User: The target is a sulfurtransferase from Pseudomonadota.

Target sequence: MTGCAKNEGWFQPLVPVPGVTPVGEAEMLHALNDPDAMVVDMRSMPEFLAATIPTAVNIPFTEVALRMNDLGCDKAADGKWNCTKAKKLYAFCNGPVCPQSPIAIRAITRDGFPANKIFYYRGGMLDWMALGLTTQPGEF

Starting nanobody, numbered sequentially along the chain: QVQLQESGGGLVQAGGSLRLSCAASGNEFLFNRMGWYRQAPGKEREFVAAIYRSGITNYADSVKGRFTISRDNAKNTVYLQMNSLKPEDTAVYYCASKPGKYWGQGTQVTVSS

Co-folded model of the target and the binder:
């Protein structure tokens, strides 16, 4: 599965894990200029390259738990993840029926990422584009 | 805040090699994706290579197979090994980070035929 099917599947919960903050476009707009925020597009690379939210980096949902060092975590001497220095994570995919970011959020919180640093933009790319907000082709 | 300083540029004959370095200062290196971009005179800046903290890399098609990006997290340094250089690789090479979009001042690479 390389991406979310539009209008297919189940509406995702507003809060995927207790402690995660659901956000809308207003909070996302502030995140674009927040040096303590990381905006992560959890969709497939082709979707990201075609159009994404400005400043977003792409970490597909299947890879996020394997790449927690890319979220600012360090593997401690005991082999567990230490995420105390991680920035605020703003996570999104295509929209409310897209399970990609909720799946990744559940996986990383299970593995030690603090839920209170996670901001879930449930509206995703569908909300962003429907509101007429600026998109960019994804860049590395 | 992050400060980036490139080094290692210079003049080299076609077919030759250079290794660029990008030293990062400040406390943000560990969180940032690091990348190399280049700008030839009269052209727009273009993507060359990127490396994530995890070691995952991406390359522009024009350099794939010839250039290798690497990072040393202990030294807060990113490298670009450039092999089989061509005159069209002539440009100012910039190190950059994301998020925050920090850029270095650039280092000139000139490849003579």
């Amino acid at each position: 599965m390389t991406g979310c099917a539009k209008n297919e599947g189940w509406f995702q919960p507003l809060v995927p894990v207790p402690g995660v903050t659901p956000v809308g476009e207003a909070e996302m707009l502030h995140a674009l200029n927040d040096p303590d925020a990381m905006v992560v597009d959890m969709r497939s690379m082709p979707e990201f390259l075609a159009a994404t939210i400005p400043t977003a980096v792409n970490i597909p949902f299947t890879e996020v738990a394997l790449r927690m060092n890319d979220l600012g975590c360090d593997k401690a001497a005991d082999g567990k993840w230490n995420c105390t220095k991680a920035k605020k994570l703003y996570a999104f995919c295509n929209g409310p029926v897209c399970p990609q970011s909720p799946i990744a959020i559940r996986a990383i919180t299970r593995d030690g990422f603090p839920a209170n640093k996670i901001f879930y933009y449930r509206g995703g790319m569908l909300d962003w584009m429907a509101l007429g907000l600026t998109t960019q082709p994804g860049e590395f | 805040q992050v400060q980036l300083q490139e080094s290692g540029g210079g003049l080299v004959q076609a077919g030759g090699s250079l290794r660029l370095s990008c030293a990062a200062s400040g406390n943000e290196f560990l969180f940032n994706r690091m990348g190399w971009y280049r700008q030839a005179p009269g052209k727009e800046r273009e993507f060359v290579a990127a490396i994530y903290r995890s070691g995952i890399t991406n390359y522009a098609d024009s350099v794939k197979g010839r250039f290798t990006i690497s990072r040393d997290n202990a030294k807060n340094t990113v490298y670009l090994q450039m092999n089989s250089l061509k005159p069209e690789d002539t440009a100012v090479y910039y190190c950059a980070s994301k998020p925050g979009k920090y850029w270095g001042q650039g280092t000139q690479v000139t490849v003579s035929s």

Every structure and outcome here is a computed prediction, with no laboratory measurement behind it.

True or false: relative to the starting design, Arg53Lys in CDR2 would favor binding.

Advisor: False; it is predicted to disfavor binding. The edit keeps the positive charge but replaces a guanidinium group with an amine. Neither design settles reliably on the target, so contacts cannot explain the difference. The starting design stays.

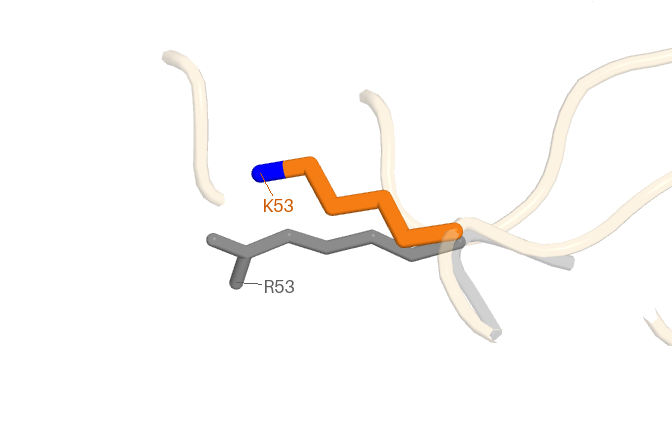
Arg53Lys, with the old binder laid onto the new pose and no target residue near enough to draw; close-ups show old side chains in gray, new ones in orange and target residues in blue. In every panel, a dashed line is a polar contact in that particular model; the description keeps to bonds found in a majority of the models.

User: Does Glu28Ala + Arg33Tyr + Pro99Arg, spanning CDR1 and CDR3, reduce the binder's affinity?

Advisor: Yes, it reduces the predicted affinity. There is still no dependable pose to interpret, and no single edit can take the blame. All three are dropped.

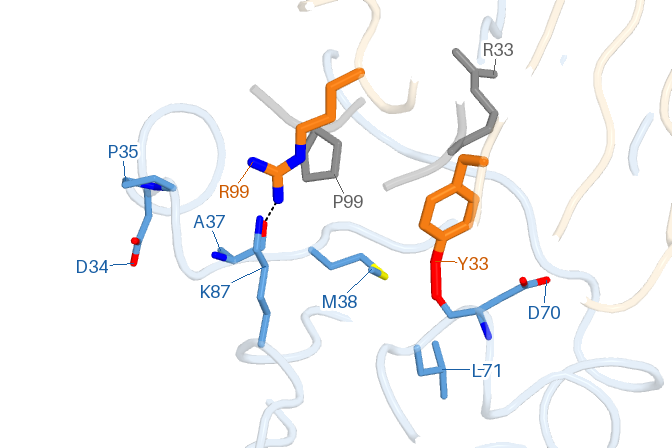
Arg33Tyr and Pro99Arg, with target residues including Asp34, Met38, Asp70 and Lys87.

User: Would Glu28Arg in CDR1 strengthen the binder's grip?

Advisor: No, it weakens the modelled grip. Reversing the charge leaves the binder's placement uncertain, so there is no structural explanation to offer. The starting design remains the best design so far.

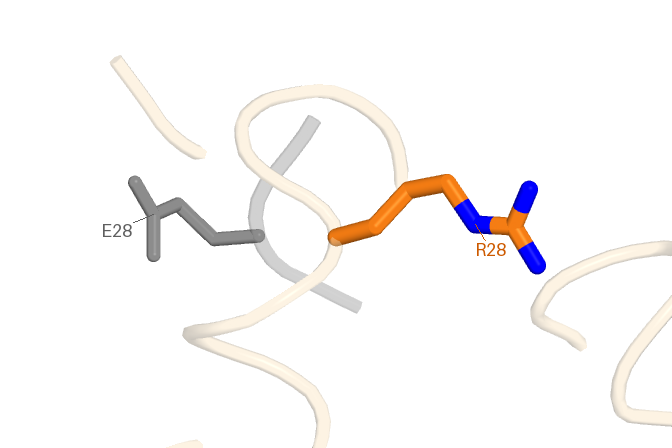
Glu28Arg, with the old binder laid onto the new pose and no target residue close enough to show.

User: If the Glu28Trp variant were made, would it lose grip on the target?

Advisor: No, its grip is predicted to tighten greatly. A well-defined pose appears, with the binder's Trp28 resting against target Gly72 and Lys85. An uncharged ring may suit that spot beside a glycine and a lysine's hydrocarbon stem, though this contact need not explain the whole gain. This becomes the best design so far.

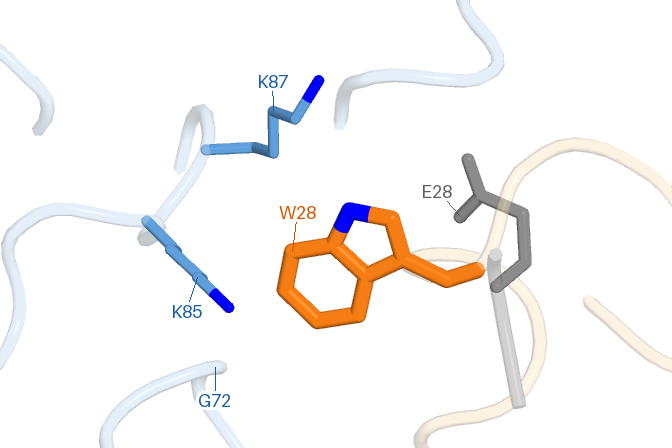
Glu28Trp, with target Gly72, Lys85 and Lys87.

User: True or false: relative to the best design so far, Phe29Ser in CDR1 would favor binding.

Advisor: False; it is predicted to disfavor binding strongly. The binder's Phe29 nestles against target Asp36, Ala37, Met38 and Lys87, and with serine the pose becomes unreliable. A small polar side chain probably cannot replace the ring's nonpolar surface. Phe29 stays.

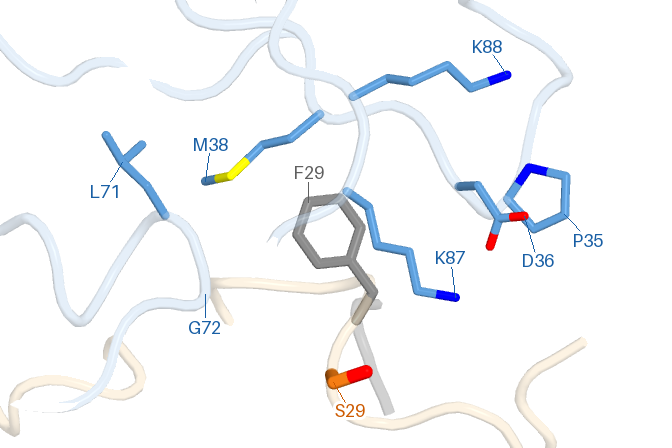
Phe29Ser laid onto the earlier design's pose, with target residues including Asp36, Met38 and Lys87.

User: Does Ser54Lys in CDR2 reduce affinity?

Advisor: Yes, predicted affinity falls sharply. The binder's Ser54 hydrogen-bonds to target Asp70 through both backbone and side chain, while the lysine variant finds no settled position. Lysine complements aspartate in charge, but the site seems to need serine's short reach and hydroxyl. The edit is discarded.

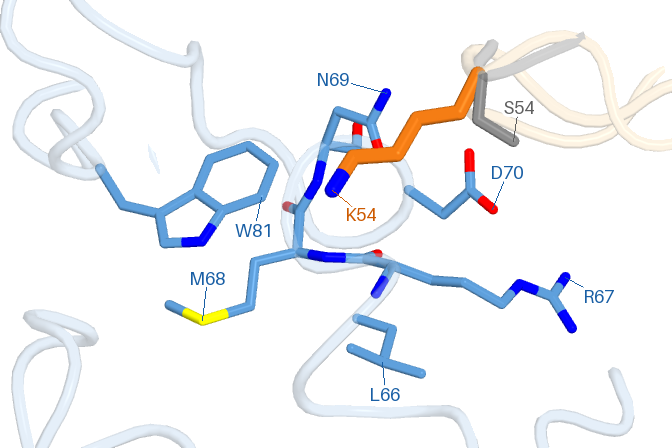
Ser54Lys laid onto the earlier design's pose, with target residues including Arg67, Asn69 and Asp70.

User: Would Phe29Tyr strengthen the grip?

Advisor: No, the modelled grip is much weaker. Of the target residues that Phe29 touches, tyrosine keeps only Lys87. The binder's Asn27 also loses its hydrogen bonds to target Asp36 and the Pro35 backbone, and binder Arg33 loses its bond to the target's Glu139 backbone. The added hydroxyl may fit poorly in a snug, largely nonpolar site and shift the loop. Phe29 is retained.

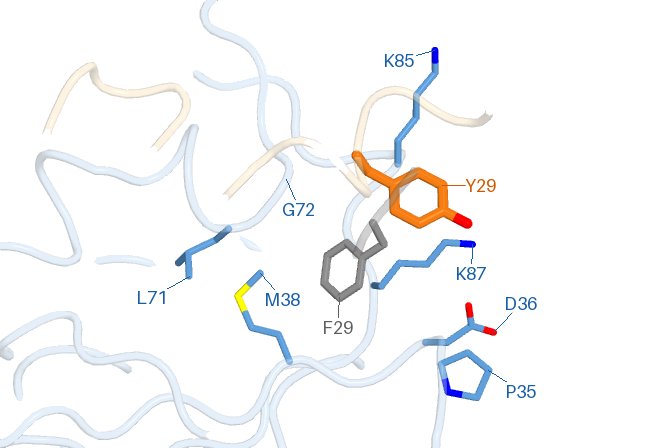
Phe29Tyr, with target residues including Pro35, Asp36, Met38 and Lys87.

User: If the Pro99Gly variant were made, changing CDR3, would it lose grip?

Advisor: Yes, its grip is expected to loosen. The binder's Pro99 sits against target Thr55 and Val57, whereas glycine only grazes Thr55. Removing the ring takes away nonpolar surface and probably makes the loop more flexible. Proline stays.

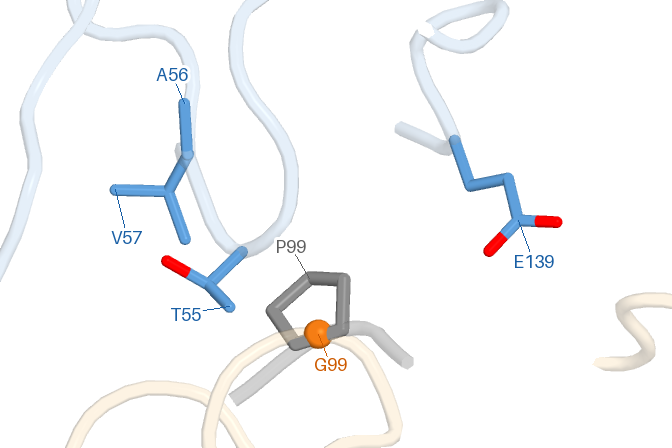
Pro99Gly, with target Thr55, Ala56, Val57 and Glu139.

User: True or false: Tyr52Leu in CDR2 would favor binding.

Advisor: False; the prediction is weaker binding. Leucine keeps the contact with target Asp70 but lacks tyrosine's hydrogen bond to the target's Asn58 backbone. Elsewhere, binder Arg33 gains contact with target Glu139, and binder Asn58 bonds to the target's Phe140 backbone, while binder Phe47 leaves Phe140. Those gains apparently fail to offset the losses, so Tyr52 remains.

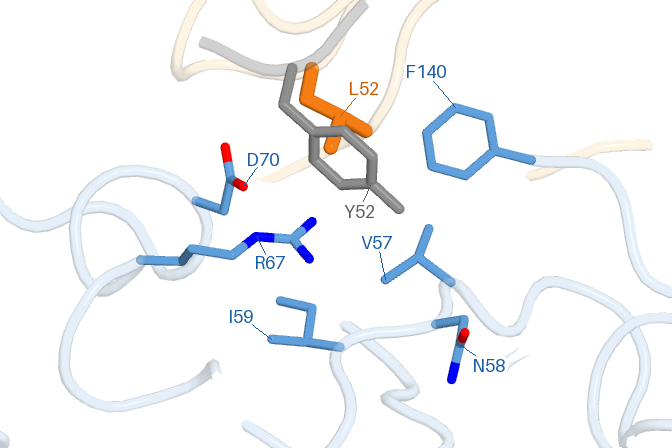
Tyr52Leu, with target residues including Val57, Asn58, Asp70 and Phe140.

User: Does Lys98Thr in CDR3 reduce affinity?

Advisor: Yes, it lowers the computed affinity. The binder's Lys98 hydrogen-bonds to the backbone of target Ala31, Asp34 and Ala37 and leans on Thr55. Threonine merely brushes Thr55, probably being too short to reach those carbonyls. Binder Pro99 also loses target Thr55, and binder Lys101 loses its hydrogen bond to target Asn33. The edit is not kept.

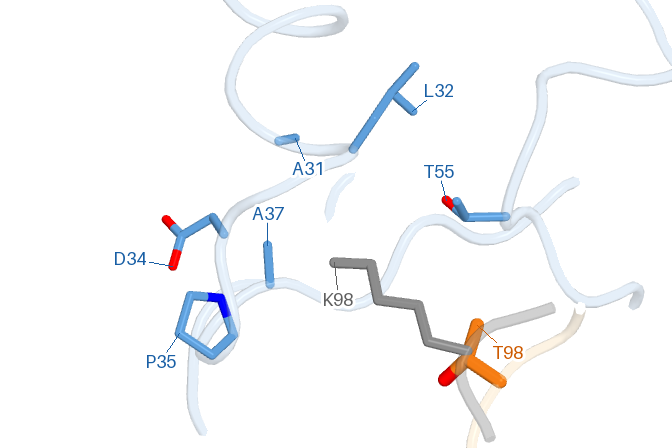
Lys98Thr, with target residues including Ala31, Asp34, Ala37 and Thr55.

User: Would Ser54Asp strengthen the grip?

Advisor: No, it is predicted to weaken the grip greatly. The binder no longer has a convincing pose. Aspartate would put a negative charge beside target Asp70, where serine donates a hydrogen bond. Since lysine also fares badly, a small neutral donor seems to suit the site better than either charge. Ser54 stays.

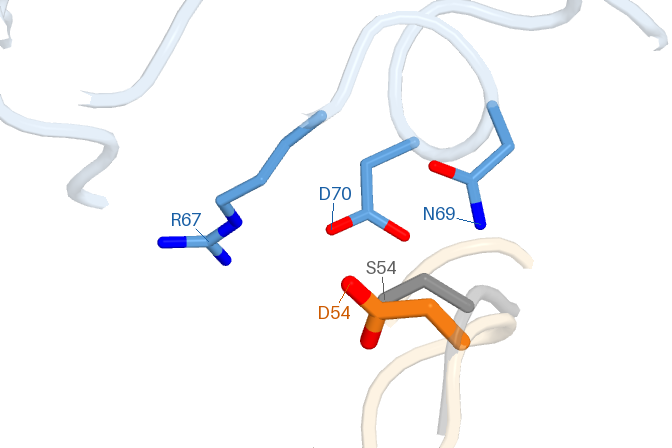
Ser54Asp, with target Arg67, Asn69 and Asp70.

User: If the Phe29Gln variant were made, would it lose grip?

Advisor: Yes, its modelled grip loosens a great deal. Glutamine is longer than serine, yet it too leaves the pose unresolved. All three replacements add a polar group, which suggests that the patch around target Ala37 and Met38 prefers a plain hydrophobic ring. The best design so far is unchanged.

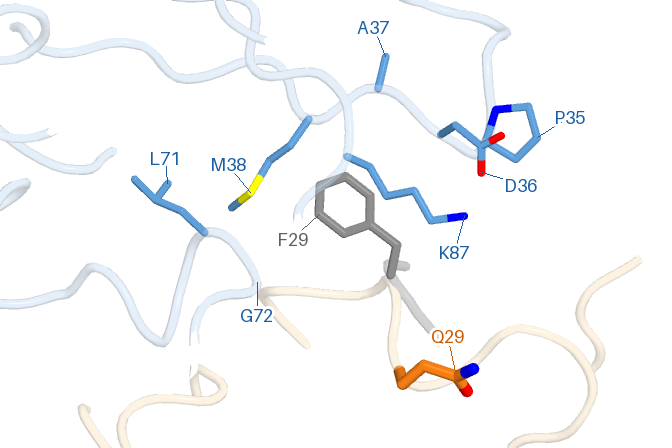
Phe29Gln laid onto the earlier design's pose, with target residues including Ala37, Met38 and Lys87.

User: True or false: Arg53Trp + Asn58Arg + Lys98Arg, across CDR2 and CDR3, would favor binding.

Advisor: True, it is predicted to favor binding, although the contacts do not readily show why. The binder's Trp53 keeps the backbone hydrogen bond to target Asp70 but gives up arginine's salt bridge with Asp74 and its bonds to the Asn69 and Cys73 backbone.

Binder Arg58 touches target Phe140, as asparagine does, but brings a like charge near target Arg67. Binder Arg98 keeps only the Ala37 backbone bond from lysine's contacts, and framework Phe47 gains contact with target Glu139. No edit can be credited alone, and all three are carried into the best design so far.

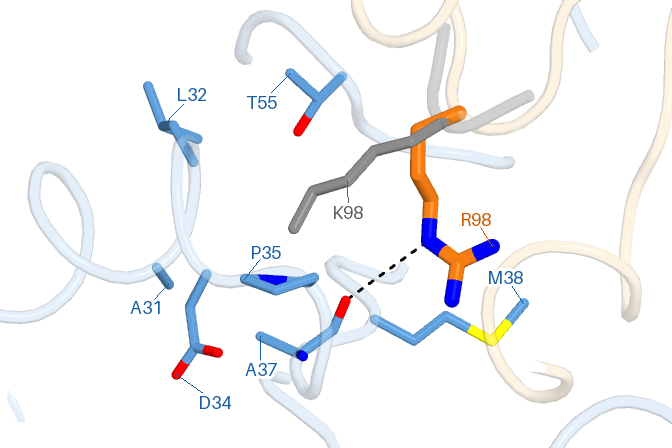
Lys98Arg, with target residues including Ala31, Asp34, Ala37 and Thr55.

User: Does Pro99Arg reduce affinity?

Advisor: Yes, the predicted drop is large. The binder's Pro99 now fits against target Thr55, Val57 and Glu139, and with arginine the placement becomes doubtful. Together with the glycine result, this suggests that a compact, rigid ring matters more than a possible charge pairing with Glu139. Pro99 is kept.

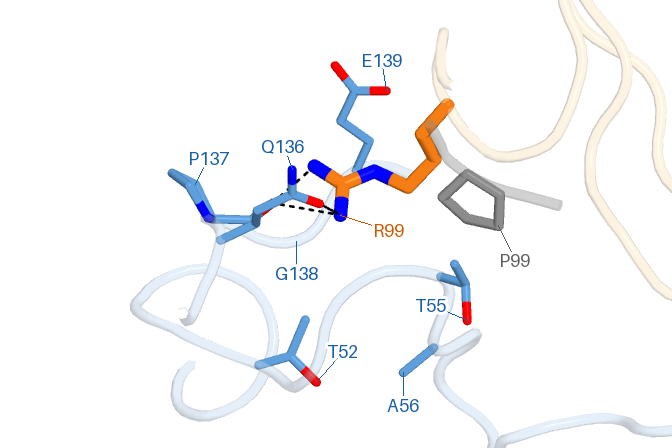
Pro99Arg, with target residues including Thr55, Ala56, Gln136 and Glu139.

User: Would Arg58Ile in CDR2 strengthen the grip?

Advisor: No, the computed grip is far weaker. Isoleucine removes the like charge near target Arg67, yet the pose can no longer be trusted. Both asparagine and arginine at this binder position lie against target Phe140, so their flat polar ends may suit it better than a branched hydrocarbon. Arg58 stays.

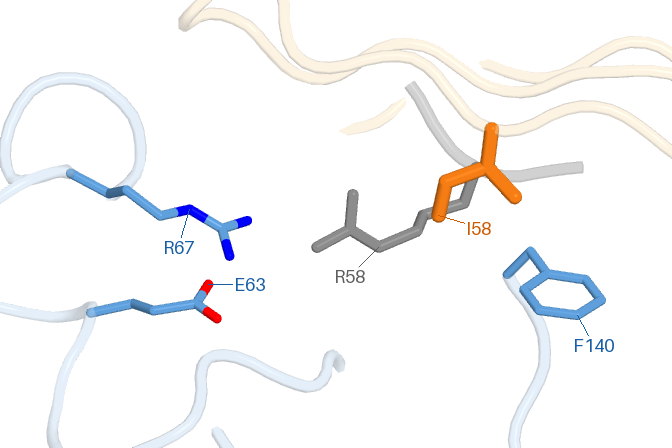
Arg58Ile, with target Glu63, Arg67 and Phe140.

User: If the Trp28Ser variant were made, changing CDR1, would it lose grip?

Advisor: No, its grip is predicted to tighten. The binder's Trp28 touches target Gly72, Lys85 and Lys87, whereas serine makes no lasting contact. Binder Tyr102 gains contact with target Pro35, while binder Lys101 stops resting against target Asn33. These changes do not clearly explain the gain, but the large ring is evidently dispensable in this background. Ser28 is carried forward.

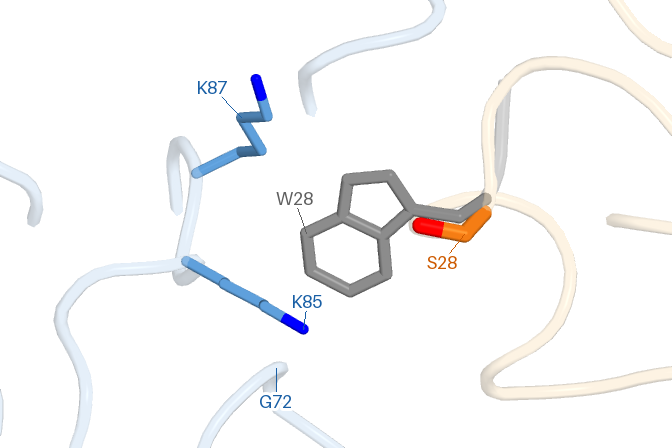
Trp28Ser, with target Gly72, Lys85 and Lys87.

User: Which design is best overall, and what does this target want from a binder?

Advisor: The best carries Glu28Ser + Arg53Trp + Asn58Arg + Lys98Arg relative to the start. It is predicted to bind far better, with a confidently modelled interface.

Final sequence: QVQLQESGGGLVQAGGSLRLSCAASGNSFLFNRMGWYRQAPGKEREFVAAIYWSGITRYADSVKGRFTISRDNAKNTVYLQMNSLKPEDTAVYYCASRPGKYWGQGTQVTVSS

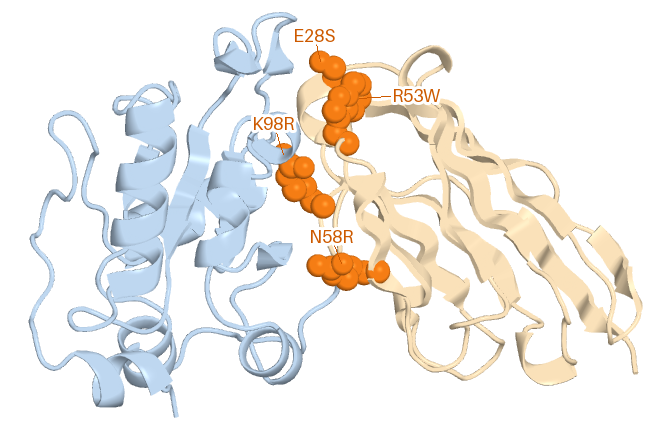
The whole final complex, with the target in pale blue, the binder in pale orange and side chains that differ from the start as orange spheres.

The predictions favor an interface built on a few closely fitted binder residues. Phe29 supplies a hydrophobic ring against target Ala37, Met38 and their neighbors. Ser54 offers a small hydrogen-bond donor to target Asp70, and Pro99 sets a compact ring against target Thr55, Val57 and Glu139.

Around these, the predictions favor binder Tyr52, whose ring and hydroxyl serve target Val57, Asp70 and the Phe140 backbone, and Arg58 against target Met45 and Phe140. Framework Tyr37 and Phe47, never varied, help enclose the target's Glu139 and Phe140 end. Binder position 98 appears to prefer a long basic side chain, though Arg98, like Trp53, is supported only as part of a combined edit. Position 28 does best with uncharged tryptophan or serine and need not touch the target.

In the binder, the predictions argue against polar groups at 29, either charge at 54, glycine or arginine at 99, leucine at 52, isoleucine at 58 and threonine at 98. A nearby opposite charge on the target is not reason enough to replace a side chain that already fits.